# Mutating a minibinder against a DUF1877 family protein

The target is a DUF1877 family protein from Micromonosporaceae, possibly a single domain of it: MSILGSLARVSPELLEQLRAPDAQPYAVLSDHETQIDLDRYWDVLRFLLDAGGVPINPMRSGRLYPSVERAWGGPDGDSCLLAVEEARQVSEFLDARPFSDLAIHLRAAGEAPLYGNKQWDRPDIRDRVELLYEEMVQLFRDAADAGECTVFWAA

The starting design is a 69-residue minibinder: SQRERLIRIIAQRIARDYAALRAELDAALASGSIEEIAAVLMRRYEQYRNDELPERLVRLLELFKEYWN

A model of the two together, with the target as the first chain:
Amino acid sequence: MSILGSLARVSPELLEQLRAPDAQPYAVLSDHETQIDLDRYWDVLRFLLDAGGVPINPMRSGRLYPSVERAWGGPDGDSCLLAVEEARQVSEFLDARPFSDLAIHLRAAGEAPLYGNKQWDRPDIRDRVELLYEEMVQLFRDAADAGECTVFWAA
Amino acid sequence: SQRERLIRIIAQRIARDYAALRAELDAALASGSIEEIAAVLMRRYEQYRNDELPERLVRLLELFKEYWN
Repeated sequence: MSILGSLARVSPELLEQLRAPDAQPYAVLSDHETQIDLDRYWDVLRFLLDAGGVPINPMRSGRLYPSVERAWGGPDGDSCLLAVEEARQVSEFLDARPFSDLAIHLRAAGEAPLYGNKQWDRPDIRDRVELLYEEMVQLFRDAADAGECTVFWAA
Repeated sequence: SQRERLIRIIAQRIARDYAALRAELDAALASGSIEEIAAVLMRRYEQYRNDELPERLVRLLELFKEYWN
């Protein structure tokens, strides 16, 4: 049984709907075409971004709304939202860095209290993380091009 | 679908890094057809035990097979 991480692009208008205390994030974020599944690798990806010096971490540093906290903020859950300019900052960071620049931190990830496998630098696991990193890069490019926000959640 | 996007990334990475498959993969990628991309990758996957391939190429072909079913 695994906790799976997700990232989604969302328009500022849709993100604003989440500010309402009675908002239903599952209904608002029902469009799977704007989402990527990070599988069980969300926490190591989150770690690599911090280790690489990302100015704002899309899986840690964003905002919480009461509706989102209620949906995904439980003891095993996690979530955060980035505004348009924050997502653009993330896109600029990712565009400047190949995965190999972040991959040097995979051994340190094995020493950190992260969800999942502690052997993150195994070649087969590194290959999977790299593919999901490339998906994440493309998601942030698309968000920046469209003037969109992002939402992360792990459940 | 995300599986199709991951297969395209695998194909792009193989074409970038391994000249032996580059021409076929570039043509398949340009077609936009996931079926054509998968056909090129599947053909090489089925033959990899008969060839000496770089370890990373073998791992990428195994990942392709996993995502393709």

The site comprises target residues E33, P123, D124, D127, R128, E130, L131, L132, E134 and E135 in helices, and Q35, I36 and D37 in strands. It is largely acidic, with a few hydrophobic side chains and the basic R128. The binder meets it with helices 1 and 4.

All structures and outcomes here come from prediction, and no affinity has been measured. Each candidate is made from, and compared with, the reference, meaning the leading design at that point. Mutations always refer to the binder.

## A19P

Problem: What does proline do in place of alanine in helix 2?

Solution: A19P is expected to enhance affinity, and it becomes the reference. Neither residue keeps up a contact with the target, so the interface does not explain the gain. Proline restricts the backbone and might help set the binder's shape.

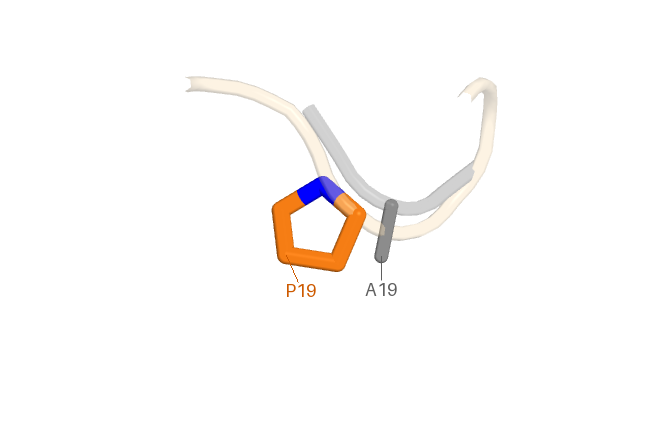
A19P, with no target residue near enough to draw; close-ups show the old side chain in gray, the new one in orange and target residues in blue. Only one of the repeated predictions is pictured each time, with dashes for its possible hydrogen bonds; the description keeps to bonds found in a majority of the models.

## R13K

Problem: Does it matter which basic residue occupies position 13 in helix 1?

Solution: A large gain in affinity is expected from R13K, which is carried forward. R13 forms salt bridges with target E130 and E134. K13 preserves them and also rests against target E130 and L131. Lysine's slimmer, flexible chain may settle more closely onto the leucine.

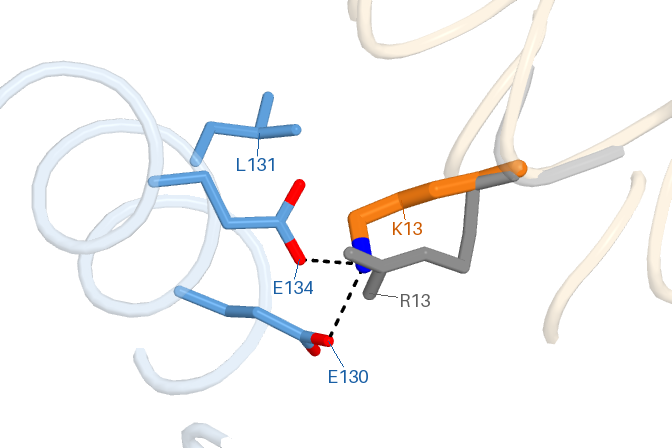
R13K with target E130, L131 and E134.

## K65L

Problem: How does leucine compare with lysine at position 65 in helix 4?

Solution: K65L is expected to reduce affinity greatly, so K65 stays. Neither side chain engages the target consistently, leaving the cause unclear. Losing a positive charge might matter against an acidic partner, even at a distance.

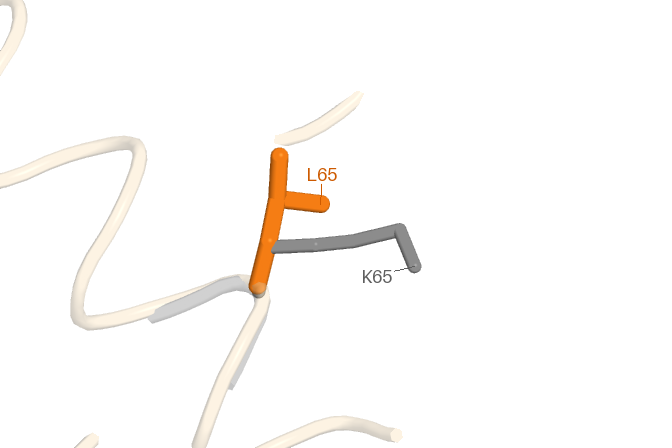
K65L, with no target residue within drawing range.

## I10V/E66Q

Problem: What follows from a smaller side chain in helix 1 and an amide replacing an acid in helix 4?

Solution: I10V/E66Q is expected to reduce affinity sharply and is set aside. V10 still touches target L131, as I10 does, but has one carbon fewer. Q66 hydrogen-bonds to target R128, where E66 forms a salt bridge. Thinner packing, lost charge pairing or both could be responsible.

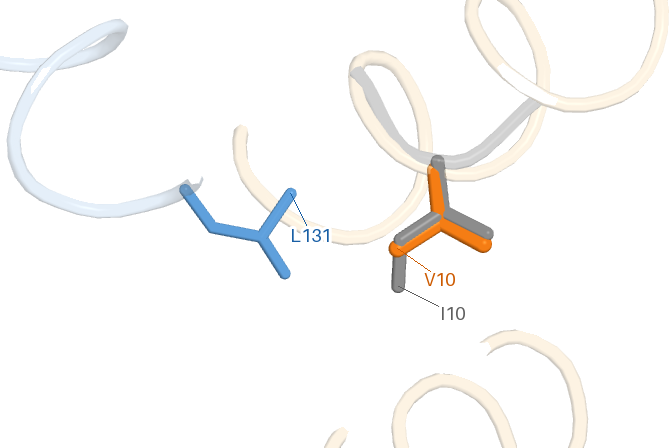
I10V beside target L131.

## L6Y

Problem: How does an aromatic ring fare at position 6 in helix 1?

Solution: With L6Y, affinity is expected to fall steeply, and the reference stands. L6 lies against target L131 and E135, whereas the candidate has no reliable modelled placement. Tyrosine may be too bulky or polar for this spot, though its contacts cannot be assessed.

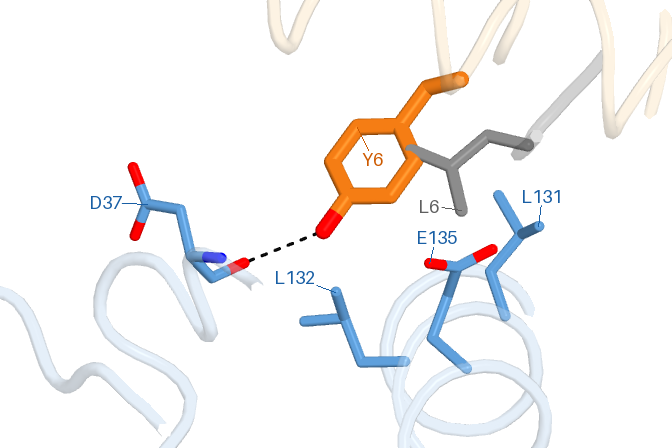
L6Y with target D37, L131, L132 and E135.

## Q2S

Problem: What happens when the polar side chain at position 2 in helix 1 is shortened?

Solution: Q2S is expected to reduce affinity substantially and is not kept. Q2 nestles against target I36 and D37, hydrogen-bonding to the D37 backbone and to E135. S2 only grazes D37 and E135, suggesting that it lacks the reach. Binder I9 also loses target L131, although binder R56 gains a salt bridge with target E130.

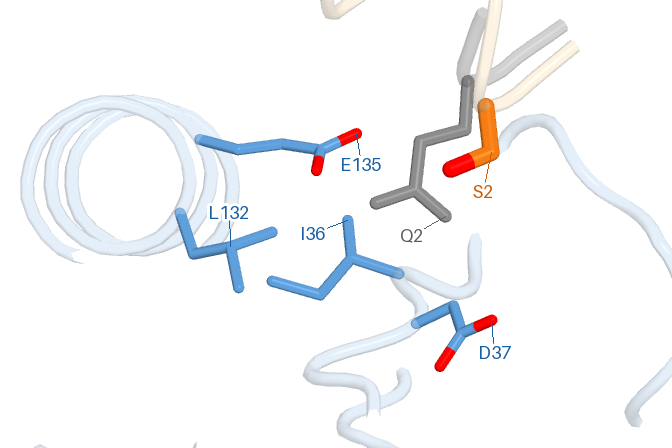
Q2S with target I36, D37, L132 and E135.

## E66T

Problem: What is the effect of threonine at position 66 in helix 4?

Solution: Much lower affinity is expected for E66T, so E66 remains. The salt bridge with target R128 disappears, and the short, neutral T66 finds no lasting partner. This single mutation supports a role for the charge pair, which E66Q also removes.

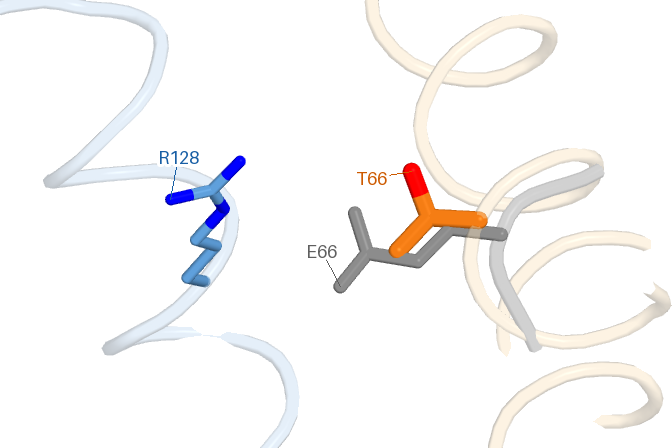
E66T beside target R128.

## K13M/R59N

Problem: What comes of replacing a basic residue with a neutral one in each of helices 1 and 4?

Solution: K13M/R59N is expected to enhance affinity, making it the new reference. M13 gives up lysine's salt bridges with target E130 and E134 but still lies against E130 and L131. R59 touches target P123 and D124 and forms a salt bridge with D127; N59 touches D124 and D127 and hydrogen-bonds to D127.

Elsewhere, binder R16 gains a salt bridge with target E130, and binder E55 meets target P123. Packing against target E135 passes from binder R5 to Q2. These neighbors may compensate for the lost charges, but neither mutation can be credited alone.

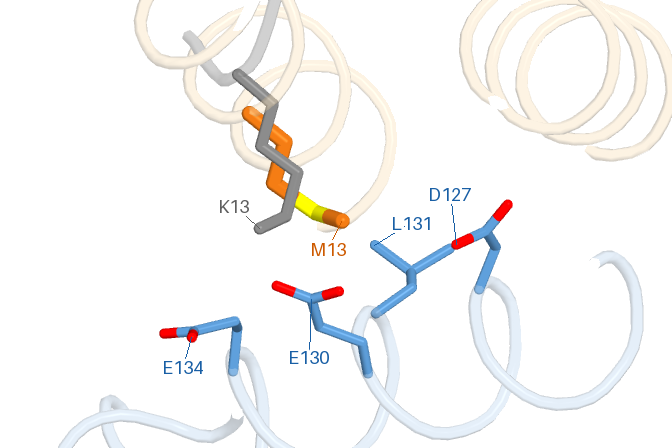
K13M with target D127, E130, L131 and E134.

## M13G

Problem: What happens if position 13 has no side chain?

Solution: M13G is expected to reduce affinity markedly, and methionine is retained. M13 covers target E130 and L131, while the glycine candidate cannot be placed with confidence. Glycine offers no side chain for packing and tends to destabilize helices; either could contribute.

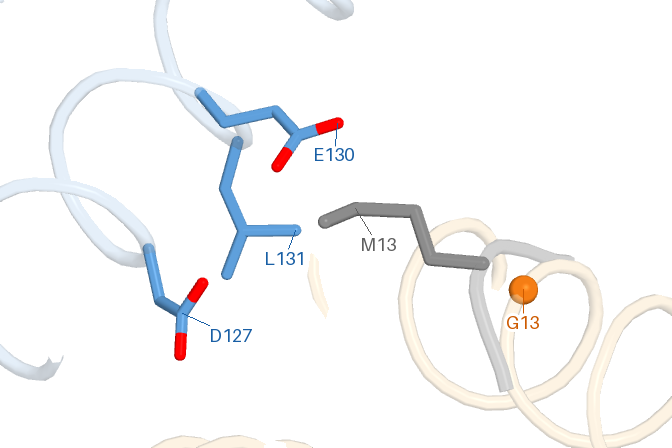
M13G with target D127, E130 and L131.

## L6Q/I9H

Problem: How do polar residues compare with hydrophobic ones at positions 6 and 9 in helix 1?

Solution: A large drop in affinity is expected for L6Q/I9H, leaving the reference unchanged. Q6 keeps leucine's contact with target E135 but loses L131. H9 keeps isoleucine's contacts with target L131 and E134 but loses E135.

Binder Q2 loses its packing against target D37 and its hydrogen bond to E135, and binder R5 loses its hydrogen bond to the target Q35 backbone. R5 newly rests against target E135, and binder M13 and L60 against D127. Poorer hydrophobic cover of L131 is a plausible cause, though the mutations' effects cannot be separated.

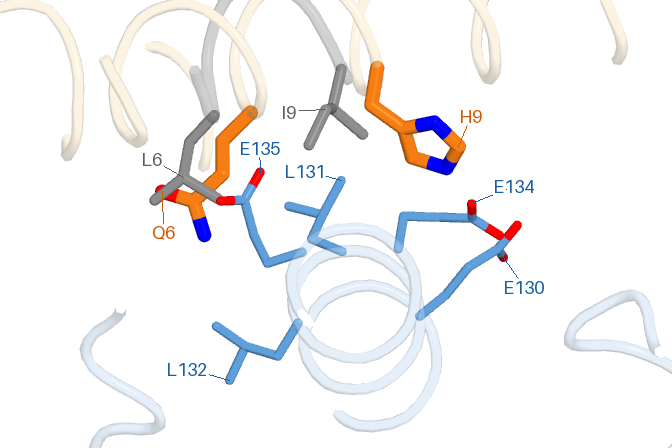
L6Q/I9H with target E130, L131, L132, E134 and E135.

## R56N

Problem: What does asparagine do in place of arginine at position 56 in helix 4?

Solution: R56N is expected to reduce affinity greatly and is dropped. R56 forms salt bridges with target D127 and E130, whereas N56 merely brushes P123, R126 and D127. Binder E55 loses target P123, and binder N59 loses target D127, which binder L60 now touches. Arginine's length and charge appear to anchor this stretch of helix.

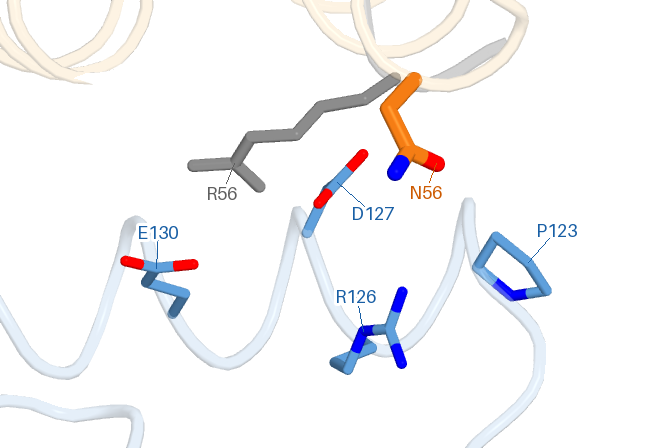
R56N with target P123, R126, D127 and E130.

## Q2V/E55S

Problem: How do valine in helix 1 and serine in helix 4 fare together?

Solution: For Q2V/E55S, affinity is expected to be far lower, and neither mutation is kept. V2 lacks glutamine's hydrogen bonds and only skims target E135, while S55 loses the contact E55 makes with target P123. Binder R5 loses its hydrogen bond to the target Q35 backbone, and packing against target D127 passes from binder N59 to L60. The result echoes Q2S, but E55S may contribute.

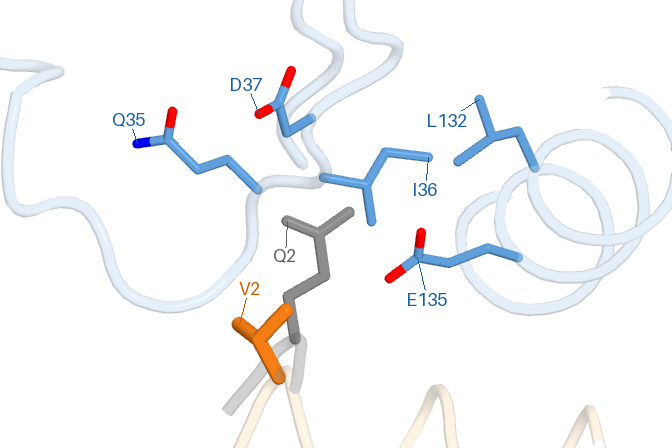
Q2V with target Q35, I36, D37, L132 and E135.

## R16Y/E66R

Problem: What results from tyrosine in helix 1 combined with a charge reversal in helix 4?

Solution: R16Y/E66R is expected to reduce affinity severely, so the reference holds. In the reference, R16 pairs with target E130 and E66 with target R128; the candidate's placement is uncertain. Tyrosine cannot form a salt bridge, and R66 might repel R128, but the share of each is unknown.

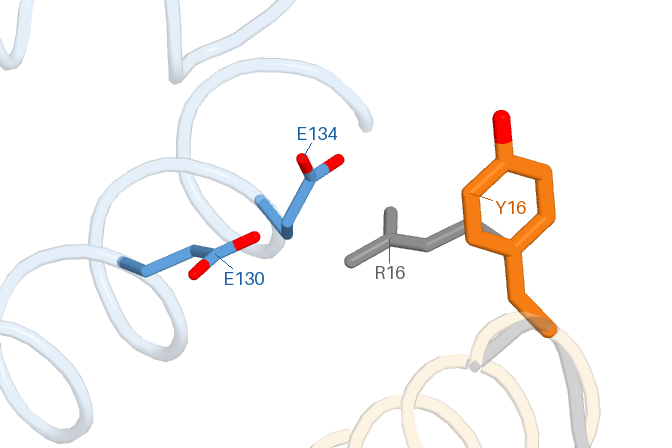
R16Y, with the candidate overlaid on the reference's pose, beside target E130 and E134.

## L63N/E66N

Problem: What do asparagines do at positions 63 and 66 in helix 4?

Solution: Affinity is expected to decline steeply with L63N/E66N, which is set aside. L63 rests against target R128 and L131, and E66 pairs with R128. The candidate yields no dependable arrangement on the target. Losing hydrophobic cover and a charge pair could explain this, without showing how much L63 matters alone.

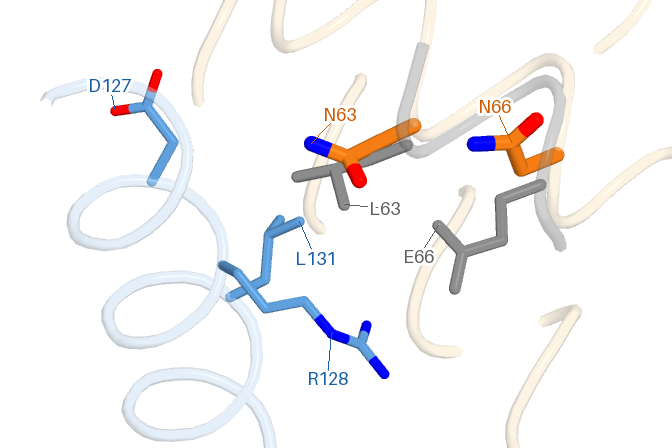
L63N/E66N with target D127, R128 and L131.

## Q2R

Problem: How does a long, basic side chain fare at position 2?

Solution: Q2R is expected to leave affinity about the same, and Q2 stays. R2 keeps the hydrogen bond to the target D37 backbone, touches D37 and E135, and forms a salt bridge with E135, but loses I36. Binder R5 gains packing against target E135 and loses its bond to the Q35 backbone, while binder R16 gains a salt bridge with target E134. Set beside serine and valine, this suggests that reach and hydrogen bonding matter more here than charge.

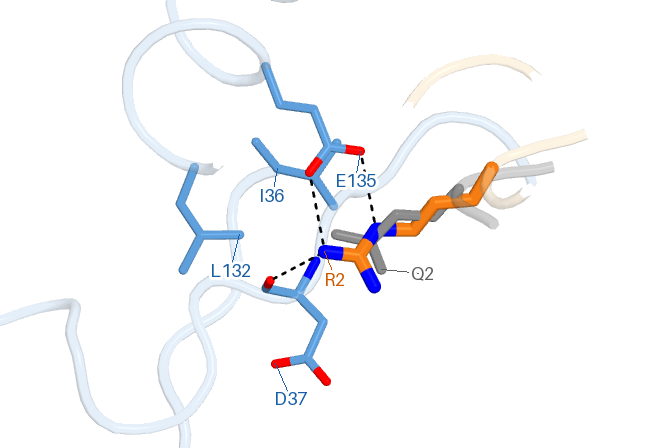
Q2R with target I36, D37, L132 and E135.

## N59K

Problem: What does lysine do in place of asparagine at position 59?

Solution: N59K is expected to reduce affinity considerably, so N59 remains. N59 touches target D124 and D127 and hydrogen-bonds to D127, but K59 holds no persistent contact. Binder M13 loses target L131 and binder E55 loses target P123, while binder L60 gains target D127. Because the earlier R59 does pair with D127, side-chain geometry seems to matter beyond charge alone.

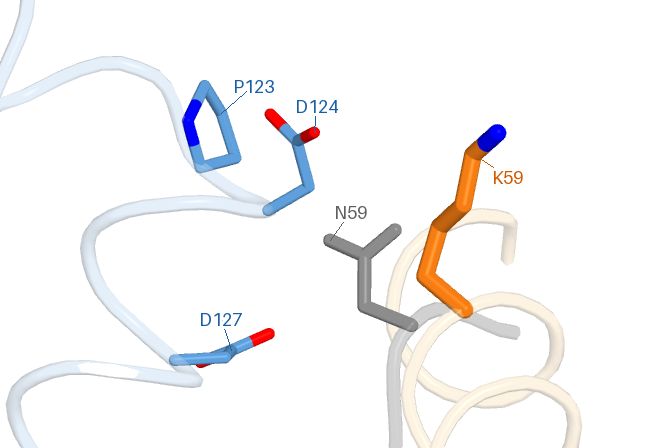
N59K with target P123, D124 and D127.

## The final design

The best design overall comes from the K13M/R59N candidate and differs from the start by R13M/A19P/R59N: SQRERLIRIIAQMIARDYPALRAELDAALASGSIEEIAAVLMRRYEQYRNDELPERLVNLLELFKEYWN

It is expected to have much higher affinity than the starting design, and its interface is predicted with confidence.

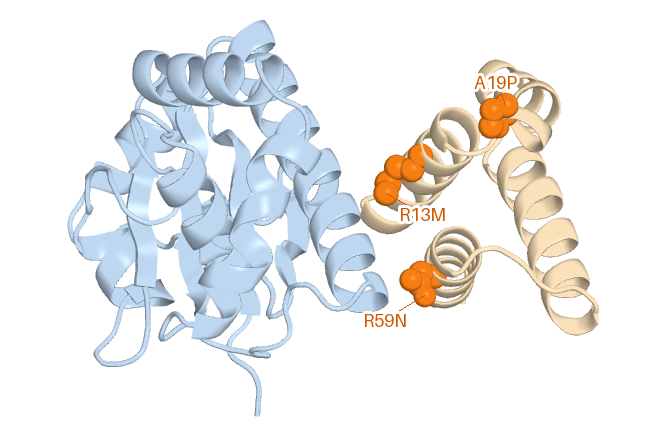
The final complex, with the target in pale blue, the binder in pale orange and side chains that differ from the start as orange spheres.

## What this target wants from a binder

The predictions favor hydrophobic cover of target L131, supplied by binder L6, I9, I10, M13, L63 and Y67. Position 13 appears to suit a long, flexible chain that reaches this leucine, either lysine or, alongside N59, methionine.

Around that center, they favor matched charges: binder R5 with target E135, R16 with E130, R56 with D127 and E130, and E66 with R128. Of these, positions 56 and 66 have support from single mutations. Position 2 suits a long hydrogen-bond donor, glutamine or arginine, that reaches the target D37 backbone and E135. Binder N59 hydrogen-bonds to target D127, and binder E55 rests against target P123. Away from the interface, P19 and K65 are favored for reasons the contacts do not reveal.

The predictions argue against short side chains at 2 or 56, tyrosine at 6, polar residues at 6 and 9 together, glycine at 13, lysine at 59 and loss of the acid at 66. Even on this acidic site, positive charge appears useful at the interface only where the side chain fits its partners.